User: The target is a transposase zinc-binding domain-containing protein from Actinobacteria bacterium 13_2_20CM_2_71_6.

Target sequence: MTGGFSGDTAAVNPIAEIFDFAGQVTGQPPTRVEIQLAVRAVCVHAAESWQHGMFCANCHVRFPCRLHRWGCRVLAAAGWSEETVAAVCADFRRTGCPPWELPPTESGTA

Starting nanobody, numbered sequentially: QVQLVESGGGLVQPGRSLRLSCAASGYTSISYMMAWYRQAPGKQRELVASIFRSGITNYADSVKGRFTISRDNGKNTVYLQMNSLKPEDTAVYYCNVMIDGYWGQGTQVTVSS

Folding the sequences together gives this model.
Amino acid sequence: MTGGFSGDTAAVNPIAEIFDFAGQVTGQPPTRVEIQLAVRAVCVHAAESWQHGMFCANCHVRFPCRLHRWGCRVLAAAGWSEETVAAVCADFRRTGCPPWELPPTESGTA
Amino acid sequence: QVQLVESGGGLVQPGRSLRLSCAASGYTSISYMMAWYRQAPGKQRELVASIFRSGITNYADSVKGRFTISRDNGKNTVYLQMNSLKPEDTAVYYCNVMIDGYWGQGTQVTVSS
């Protein structure tokens, strides 16, 4: 009977851990620019299925890569849930519309 | 200039429904990420519902099954249908572009017996 501790990192969900700690984070909230970069990071560095497991679509290292993890930390600190991050990434992959860009405005003035 | 105007709030009894509207002007399209937030007195603003370009929606656990976000791109308007309202839904409701864009003044929803 060998049901003891497992060292298999494929069974660990490090993304869920990031969002579990978000309510304990103190300090200044992320800036608008940091949020934009974080949205880009999670969407571009998304999970991609390969024969040997999940890899980052941009870096080709094991998912989640450092930039995906950083983006999740920023968005968690900004009040986003893990579900919302997953949904925005899926929407980007389906539509190709970059969610980190602001919508076009009519006159081009802020 | 960009402007978001919320409307449709009011005073209602528990169990009743309200439909909030968010009219966006200054954008050529609202097919990007849009959300409704709410803020009760003395509490932090919280995400209530979001809708993405694709039409995929997400909801806070406290409102799932009761609230529905939708949008009419032809009218540059986002809606929040709120059914089975409870006193804990009392708050000022705001719509927003999710990448911390522009905020309106909000619309008050009060649920009281």

Model: All structures and binding outcomes here are computed, and none is measured in an assay.

User: What does I to T at position 56 do? This CDR2 isoleucine has no steady contact with the target.

Model: Predicted affinity is much higher, making this mutant the best design so far. T56 hydrogen-bonds to the target's D91 and R94, so a small hydroxyl probably suits that charged helix surface better than a hydrocarbon. The gain comes despite some lost binder contacts with target P103 and P104.

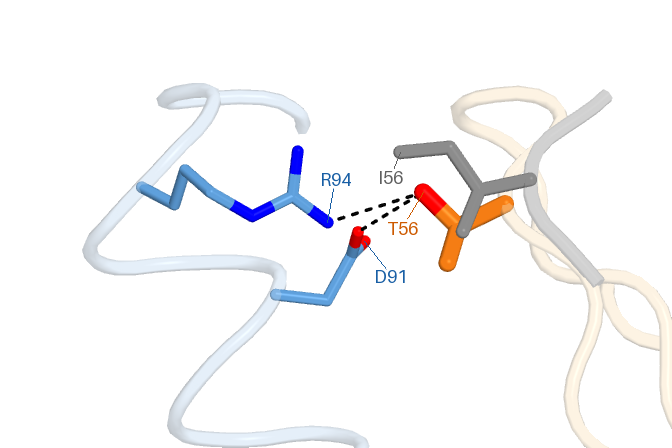
I to T at position 56 near target D91 and R94, with the old side chain gray, the new one orange and the target's residues blue. In every panel, a dashed line is a polar contact in that particular model; the text counts only contacts that most of the models share.

User: Building on that, what about Y to S at position 27 with Y to I at position 32? These CDR1 tyrosines rest against target T105 and L102, respectively.

Model: The pair gives much lower predicted affinity, and no reliable binding pose emerges. Removing two rings may cost too much contact surface, but neither swap can be blamed individually.

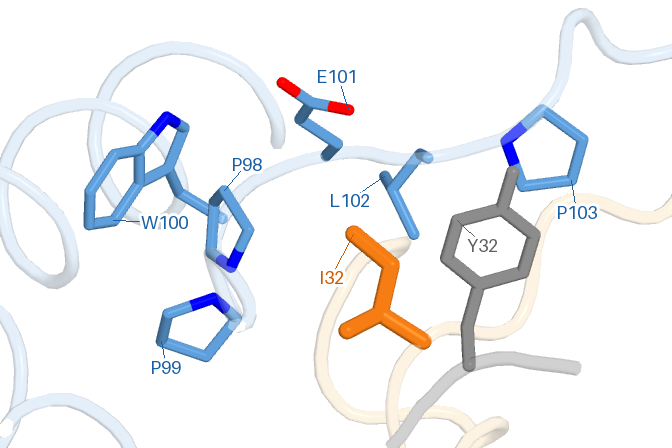
Y to I at position 32, with target residues P98 through P103.

User: And Y to F at position 32 plus T to H at position 56? The tyrosine touches target L102, and the threonine bonds to D91 and R94.

Model: Predicted affinity is lower than for the best design so far. F32 lies against target P103, while H56 keeps the D91 hydrogen bond but only leans on R94. That missing bond may matter, though both swaps could contribute.

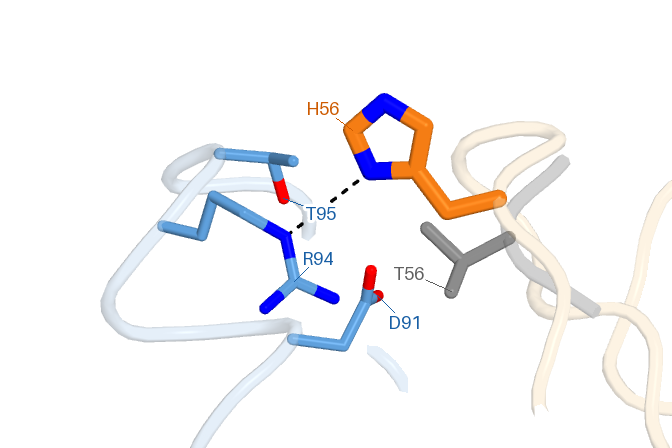
T to H at position 56, with target D91, R94 and T95.

User: The binder's F52, in CDR2, covers target A87, V88 and D91. How does F to L at position 52 fare?

Model: It lowers predicted affinity. Leucine still meets V88 and D91 but loses A87, suggesting that in this setting the smaller side chain covers the patch less well.

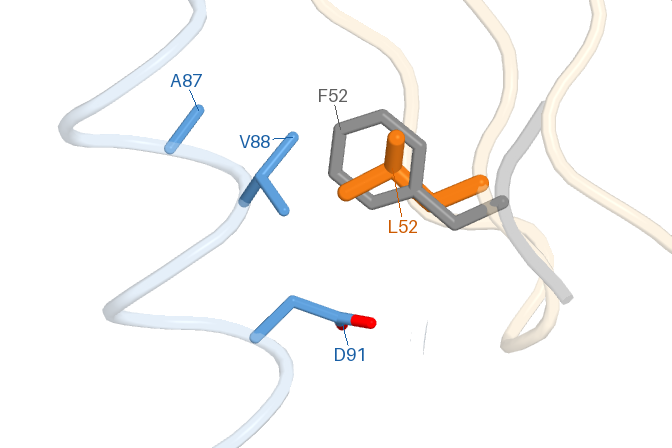
F to L at position 52, with target A87, V88 and D91.

User: What about a larger ring on that same patch, F to W at position 52?

Model: Predicted affinity falls far lower, and the binder has no dependable placement. Tryptophan is probably too bulky to fit against this helix.

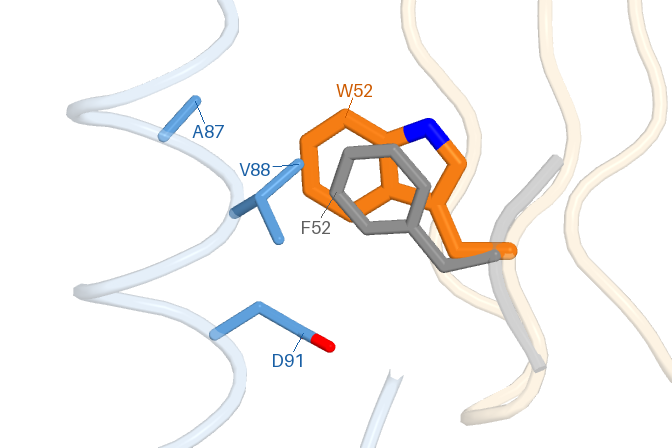
F to W at position 52, with target A87, V88 and D91.

User: In CDR1, take G to T at position 26 and T to L at position 28. The glycine makes a backbone-to-backbone hydrogen bond with target E106, and the threonine bonds to the backbone of target P104.

Model: This mutant has much lower predicted affinity and no convincing pose. Threonine may restrict a backbone that glycine leaves flexible, and leucine has no hydroxyl for bonding. Their effects can't be separated.

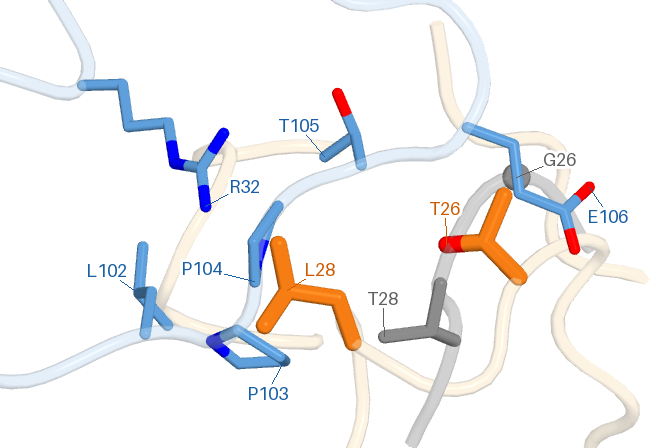
G to T at position 26 and T to L at position 28, with target R32 and L102 through E106.

User: What happens with S to I at position 54 and G to N at position 101? The CDR2 serine bonds to target D91 and touches C97, while the CDR3 glycine grazes target I35.

Model: Together they leave predicted affinity much lower. I54 rests on target R94 and T95 with no bond to D91, and N101 sits against target R32, which the binder's D100 stops packing against. The lost serine bond is a plausible cause, though the pair doesn't isolate it.

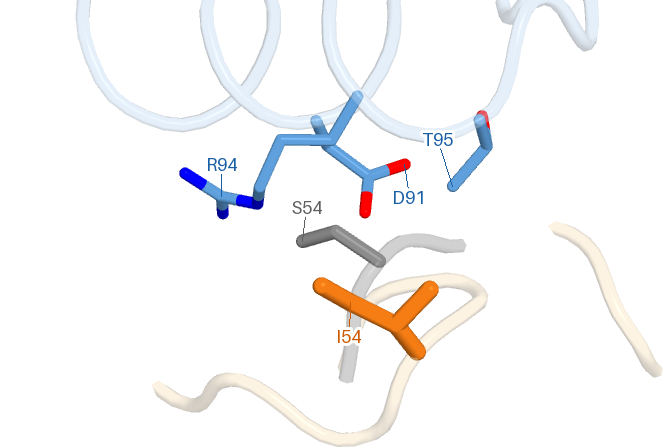
S to I at position 54, with target D91, R94 and T95.

User: How about Y to D at position 32 alone, replacing the ring that touches target L102?

Model: Predicted affinity is about the same, so the tyrosine stays. D32 makes no lasting contact, which suggests the ring is dispensable in this pose. Its loss alone therefore seems unlikely to explain the earlier mutant at positions 27 and 32.

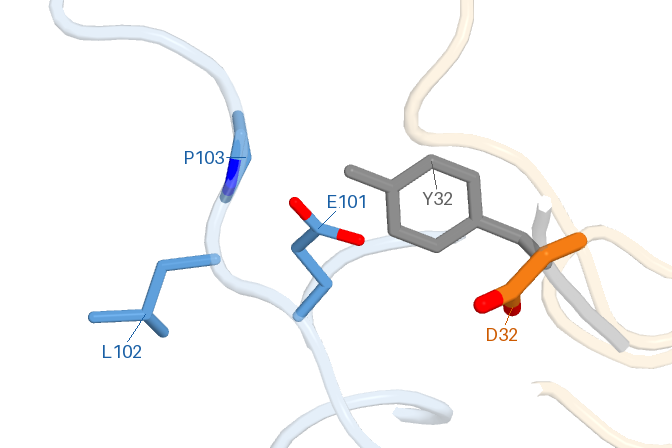
Y to D at position 32, with target E101, L102 and P103.

User: Consider G to E at position 101, where the glycine just brushes target I35.

Model: The result is much lower predicted affinity, with no trustworthy pose. A long, charged side chain may be hard to accommodate beside nonpolar I35.

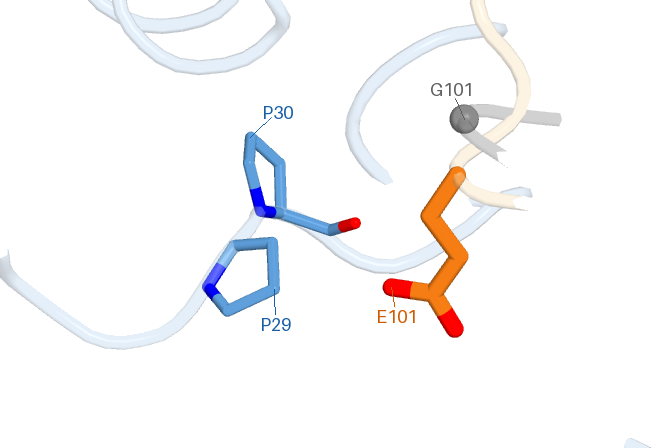
G to E at position 101, with target P29 and P30.

User: What of R to K at position 53 with I to S at position 99? The CDR2 arginine touches target C97 and bonds to the backbone of P98. The CDR3 isoleucine nestles among target I35, Q36, V39, W100 and L102.

Model: Predicted affinity comes out lower, and the binder shifts. K53 hardly reaches target C97, and S99 only skims target R32 and I35. The binder's Y32 gains a bond to D91, but that apparently can't offset the lost hydrophobic packing and backbone bond.

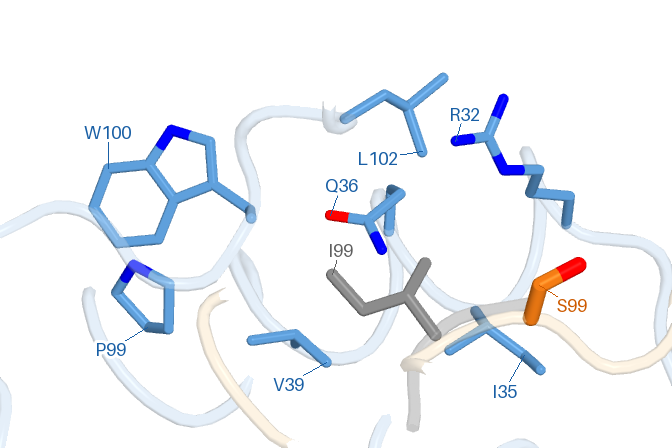
I to S at position 99, with target R32, I35, Q36, V39, P99, W100 and L102.

User: And R to G at position 53 by itself, removing the side chain that reaches target C97 and P98?

Model: That lowers predicted affinity. Glycine has no steady contact there, so the arginine's reach and hydrogen bond probably help hold this target loop.

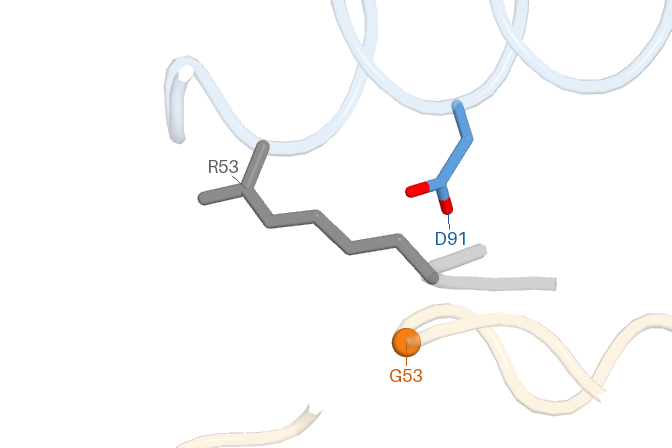
R to G at position 53, with target D91.

User: The binder's D100, in CDR3, packs against target R32 and forms a salt bridge with it. What does D to Q at position 100 do?

Model: Predicted affinity is much lower, and the model finds no reliable pose. Neutral glutamine can't form a salt bridge, which suggests that this charge pair is an anchor.

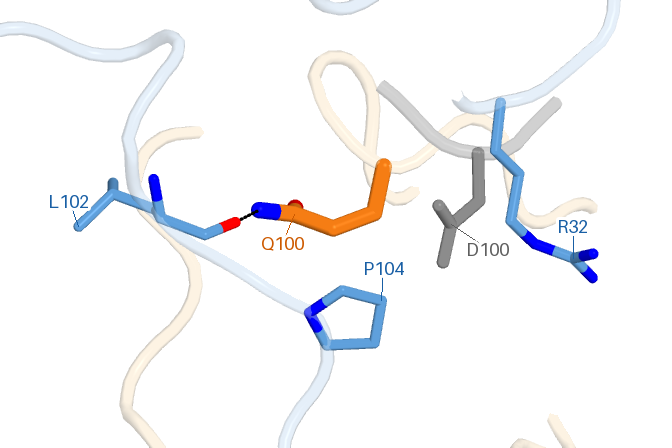
D to Q at position 100, with target R32, L102 and P104.

User: What about S to K at position 54? The serine bonds to target D91 and lies against C97.

Model: The mutant's predicted affinity is far lower, with no well-defined pose. Lysine could in principle pair with D91, but this result and the isoleucine mutant both suggest a site that favors a small hydrogen-bonding residue.

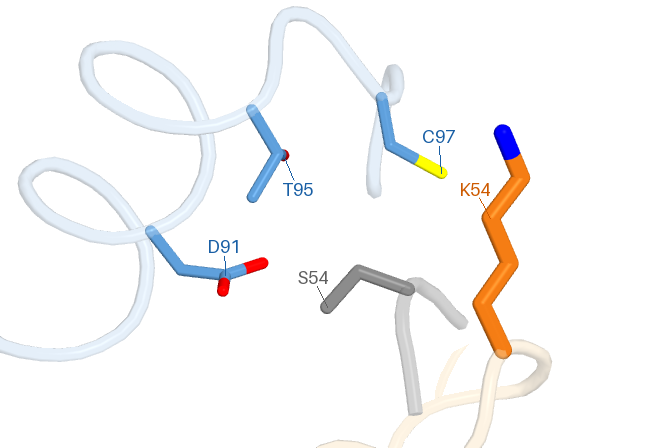
S to K at position 54, with target D91, T95 and C97.

User: How does T to D at position 56 compare, given the threonine's bonds to target D91 and R94?

Model: Predicted affinity ends up lower. D56 forms a salt bridge with R94 but puts its negative charge close to D91. Repulsion probably outweighs the gain, whereas a neutral hydroxyl can bond to both.

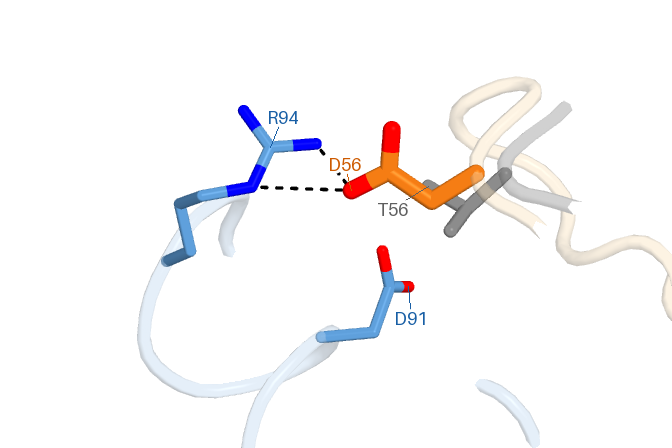
T to D at position 56, with target D91 and R94.

User: What does G to N at position 101 do alone, at that glancing contact with target I35?

Model: Predicted affinity is higher, and this becomes the best design so far, carrying T56 and N101. The asparagine packs against I35, while binder Y27 and Y32 gain contacts with target P103 and P104, respectively. Shorter than glutamate and uncharged, it seems to fit better. This also points to I54 as the likely problem in the earlier pair.

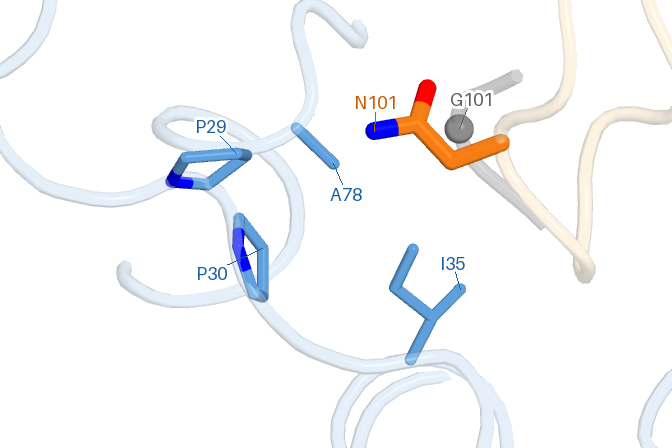
G to N at position 101, with target P29, P30, I35 and A78.

User: From there, take Y to F at position 27 and Y to D at position 32. Y27 now touches target P103, while Y32 lies along target E101 through P104 and bonds to the L102 backbone.

Model: Predicted affinity is essentially unchanged, and neither swap is kept. F27 has no stable contact, and D32 only grazes target L102 and P103. The contacts don't explain why so much can be lost at so little cost.

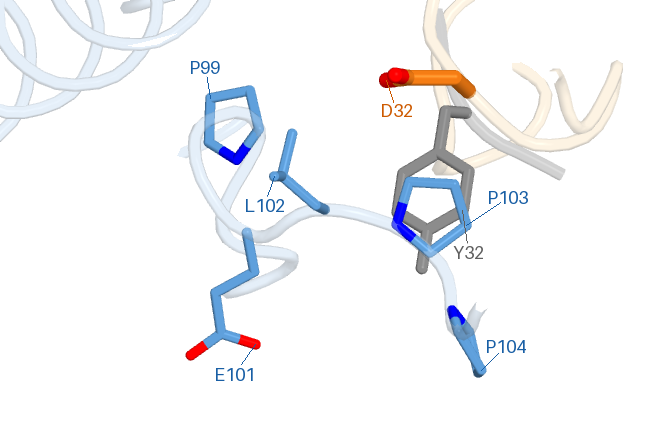
Y to D at position 32, with target P99 and E101 through P104.

User: What about G to L at position 26 with R to M at position 53? The glycine's backbone bonds to target E106. The arginine touches target C97, bonds to the P98 backbone and now forms a salt bridge with target E101.

Model: Predicted affinity drops much lower. L26 loses steady contact, and M53 rests on target P98 and P99 without the arginine's polar bonds. Either loss could be responsible.

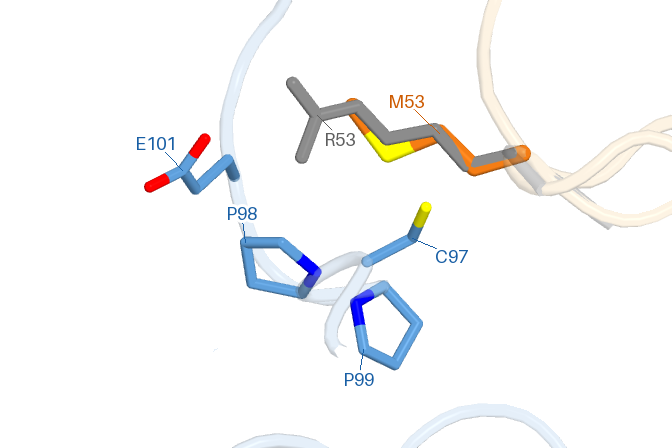
R to M at position 53, with target C97, P98, P99 and E101.

User: And M to V at position 33 with F to L at position 52? The CDR1 methionine contacts target W80, V88 and P99, and the phenylalanine covers A87, V88 and D91.

Model: This mutant has higher predicted affinity and becomes the best design so far. The pose shifts: V33 lightly touches target W80, T84 and V88, and L52 reaches all three of phenylalanine's partners. The binder's Y32 leaves target E101 and P103 to bond with D91 and pack against P99. Leucine alone lowered predicted affinity in an earlier background, so the two smaller side chains may work together to reseat the binder, though valine is never tried alone.

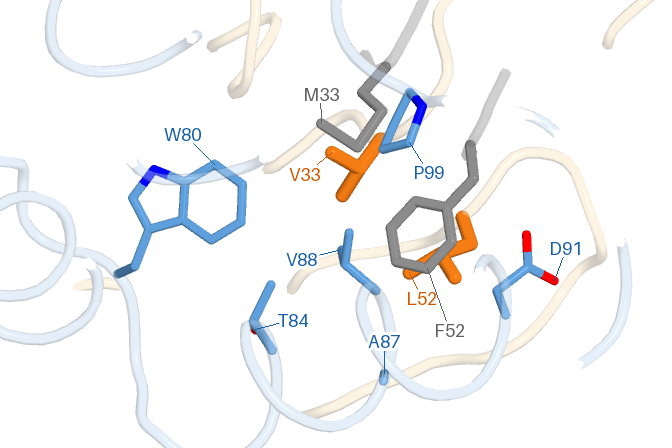
M to V at position 33 and F to L at position 52, with target W80, T84, A87, V88, D91 and P99.

User: What does I to N at position 30 do? This CDR1 isoleucine makes no consistent target contact.

Model: Predicted affinity stays about level, and the swap isn't kept. Asparagine makes no consistent contact either, so the position probably contributes little.

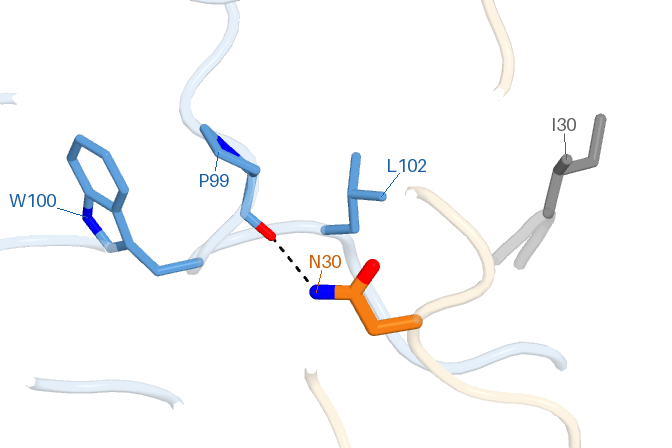
I to N at position 30, with target P99, W100 and L102.

User: Which design is best overall?

Model: It carries V33, L52, T56 and N101, with a confidently modelled interface and much higher predicted affinity than the start.

Its sequence: QVQLVESGGGLVQPGRSLRLSCAASGYTSISYVMAWYRQAPGKQRELVASILRSGTTNYADSVKGRFTISRDNGKNTVYLQMNSLKPEDTAVYYCNVMIDNYWGQGTQVTVSS

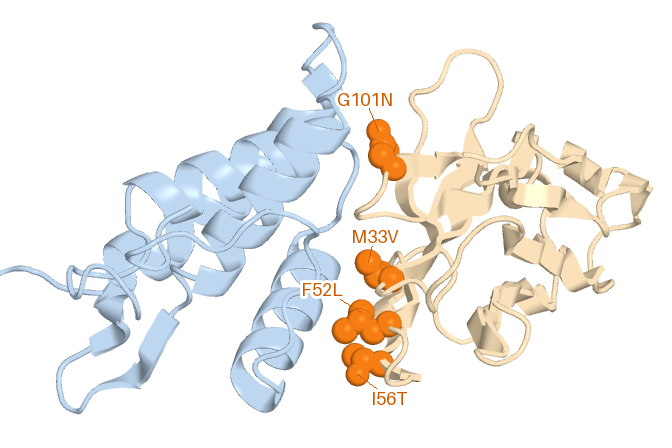
The whole final complex, with the target pale blue, the binder pale orange and side chains that differ from the start as orange spheres.

User: What does this target want from a binder?

Model: The predictions favor a CDR3 with hydrophobic M98 on target W80 and T84, hydrophobic I99 on target V39, W80 and P99, acidic D100 pairing with target R32, and compact, neutral N101 against target I35.

They also favor binder L52, alongside a small V33, covering target A87, V88 and D91, with binder Y32 bonding to D91. Binder S50 adds a hydrogen bond to target T84, and framework Y37, Q44 and L47 meet target G79, G23 and W80, respectively, though none of these four is varied. Earlier poses favor small hydroxyls at binder positions 54 and 56 and arginine at 53, although these aren't among the final pose's main contacts.

The predictions argue against tryptophan at binder position 52, bulk at 54, a negative charge at 56 or 101, and losing the charge at 100.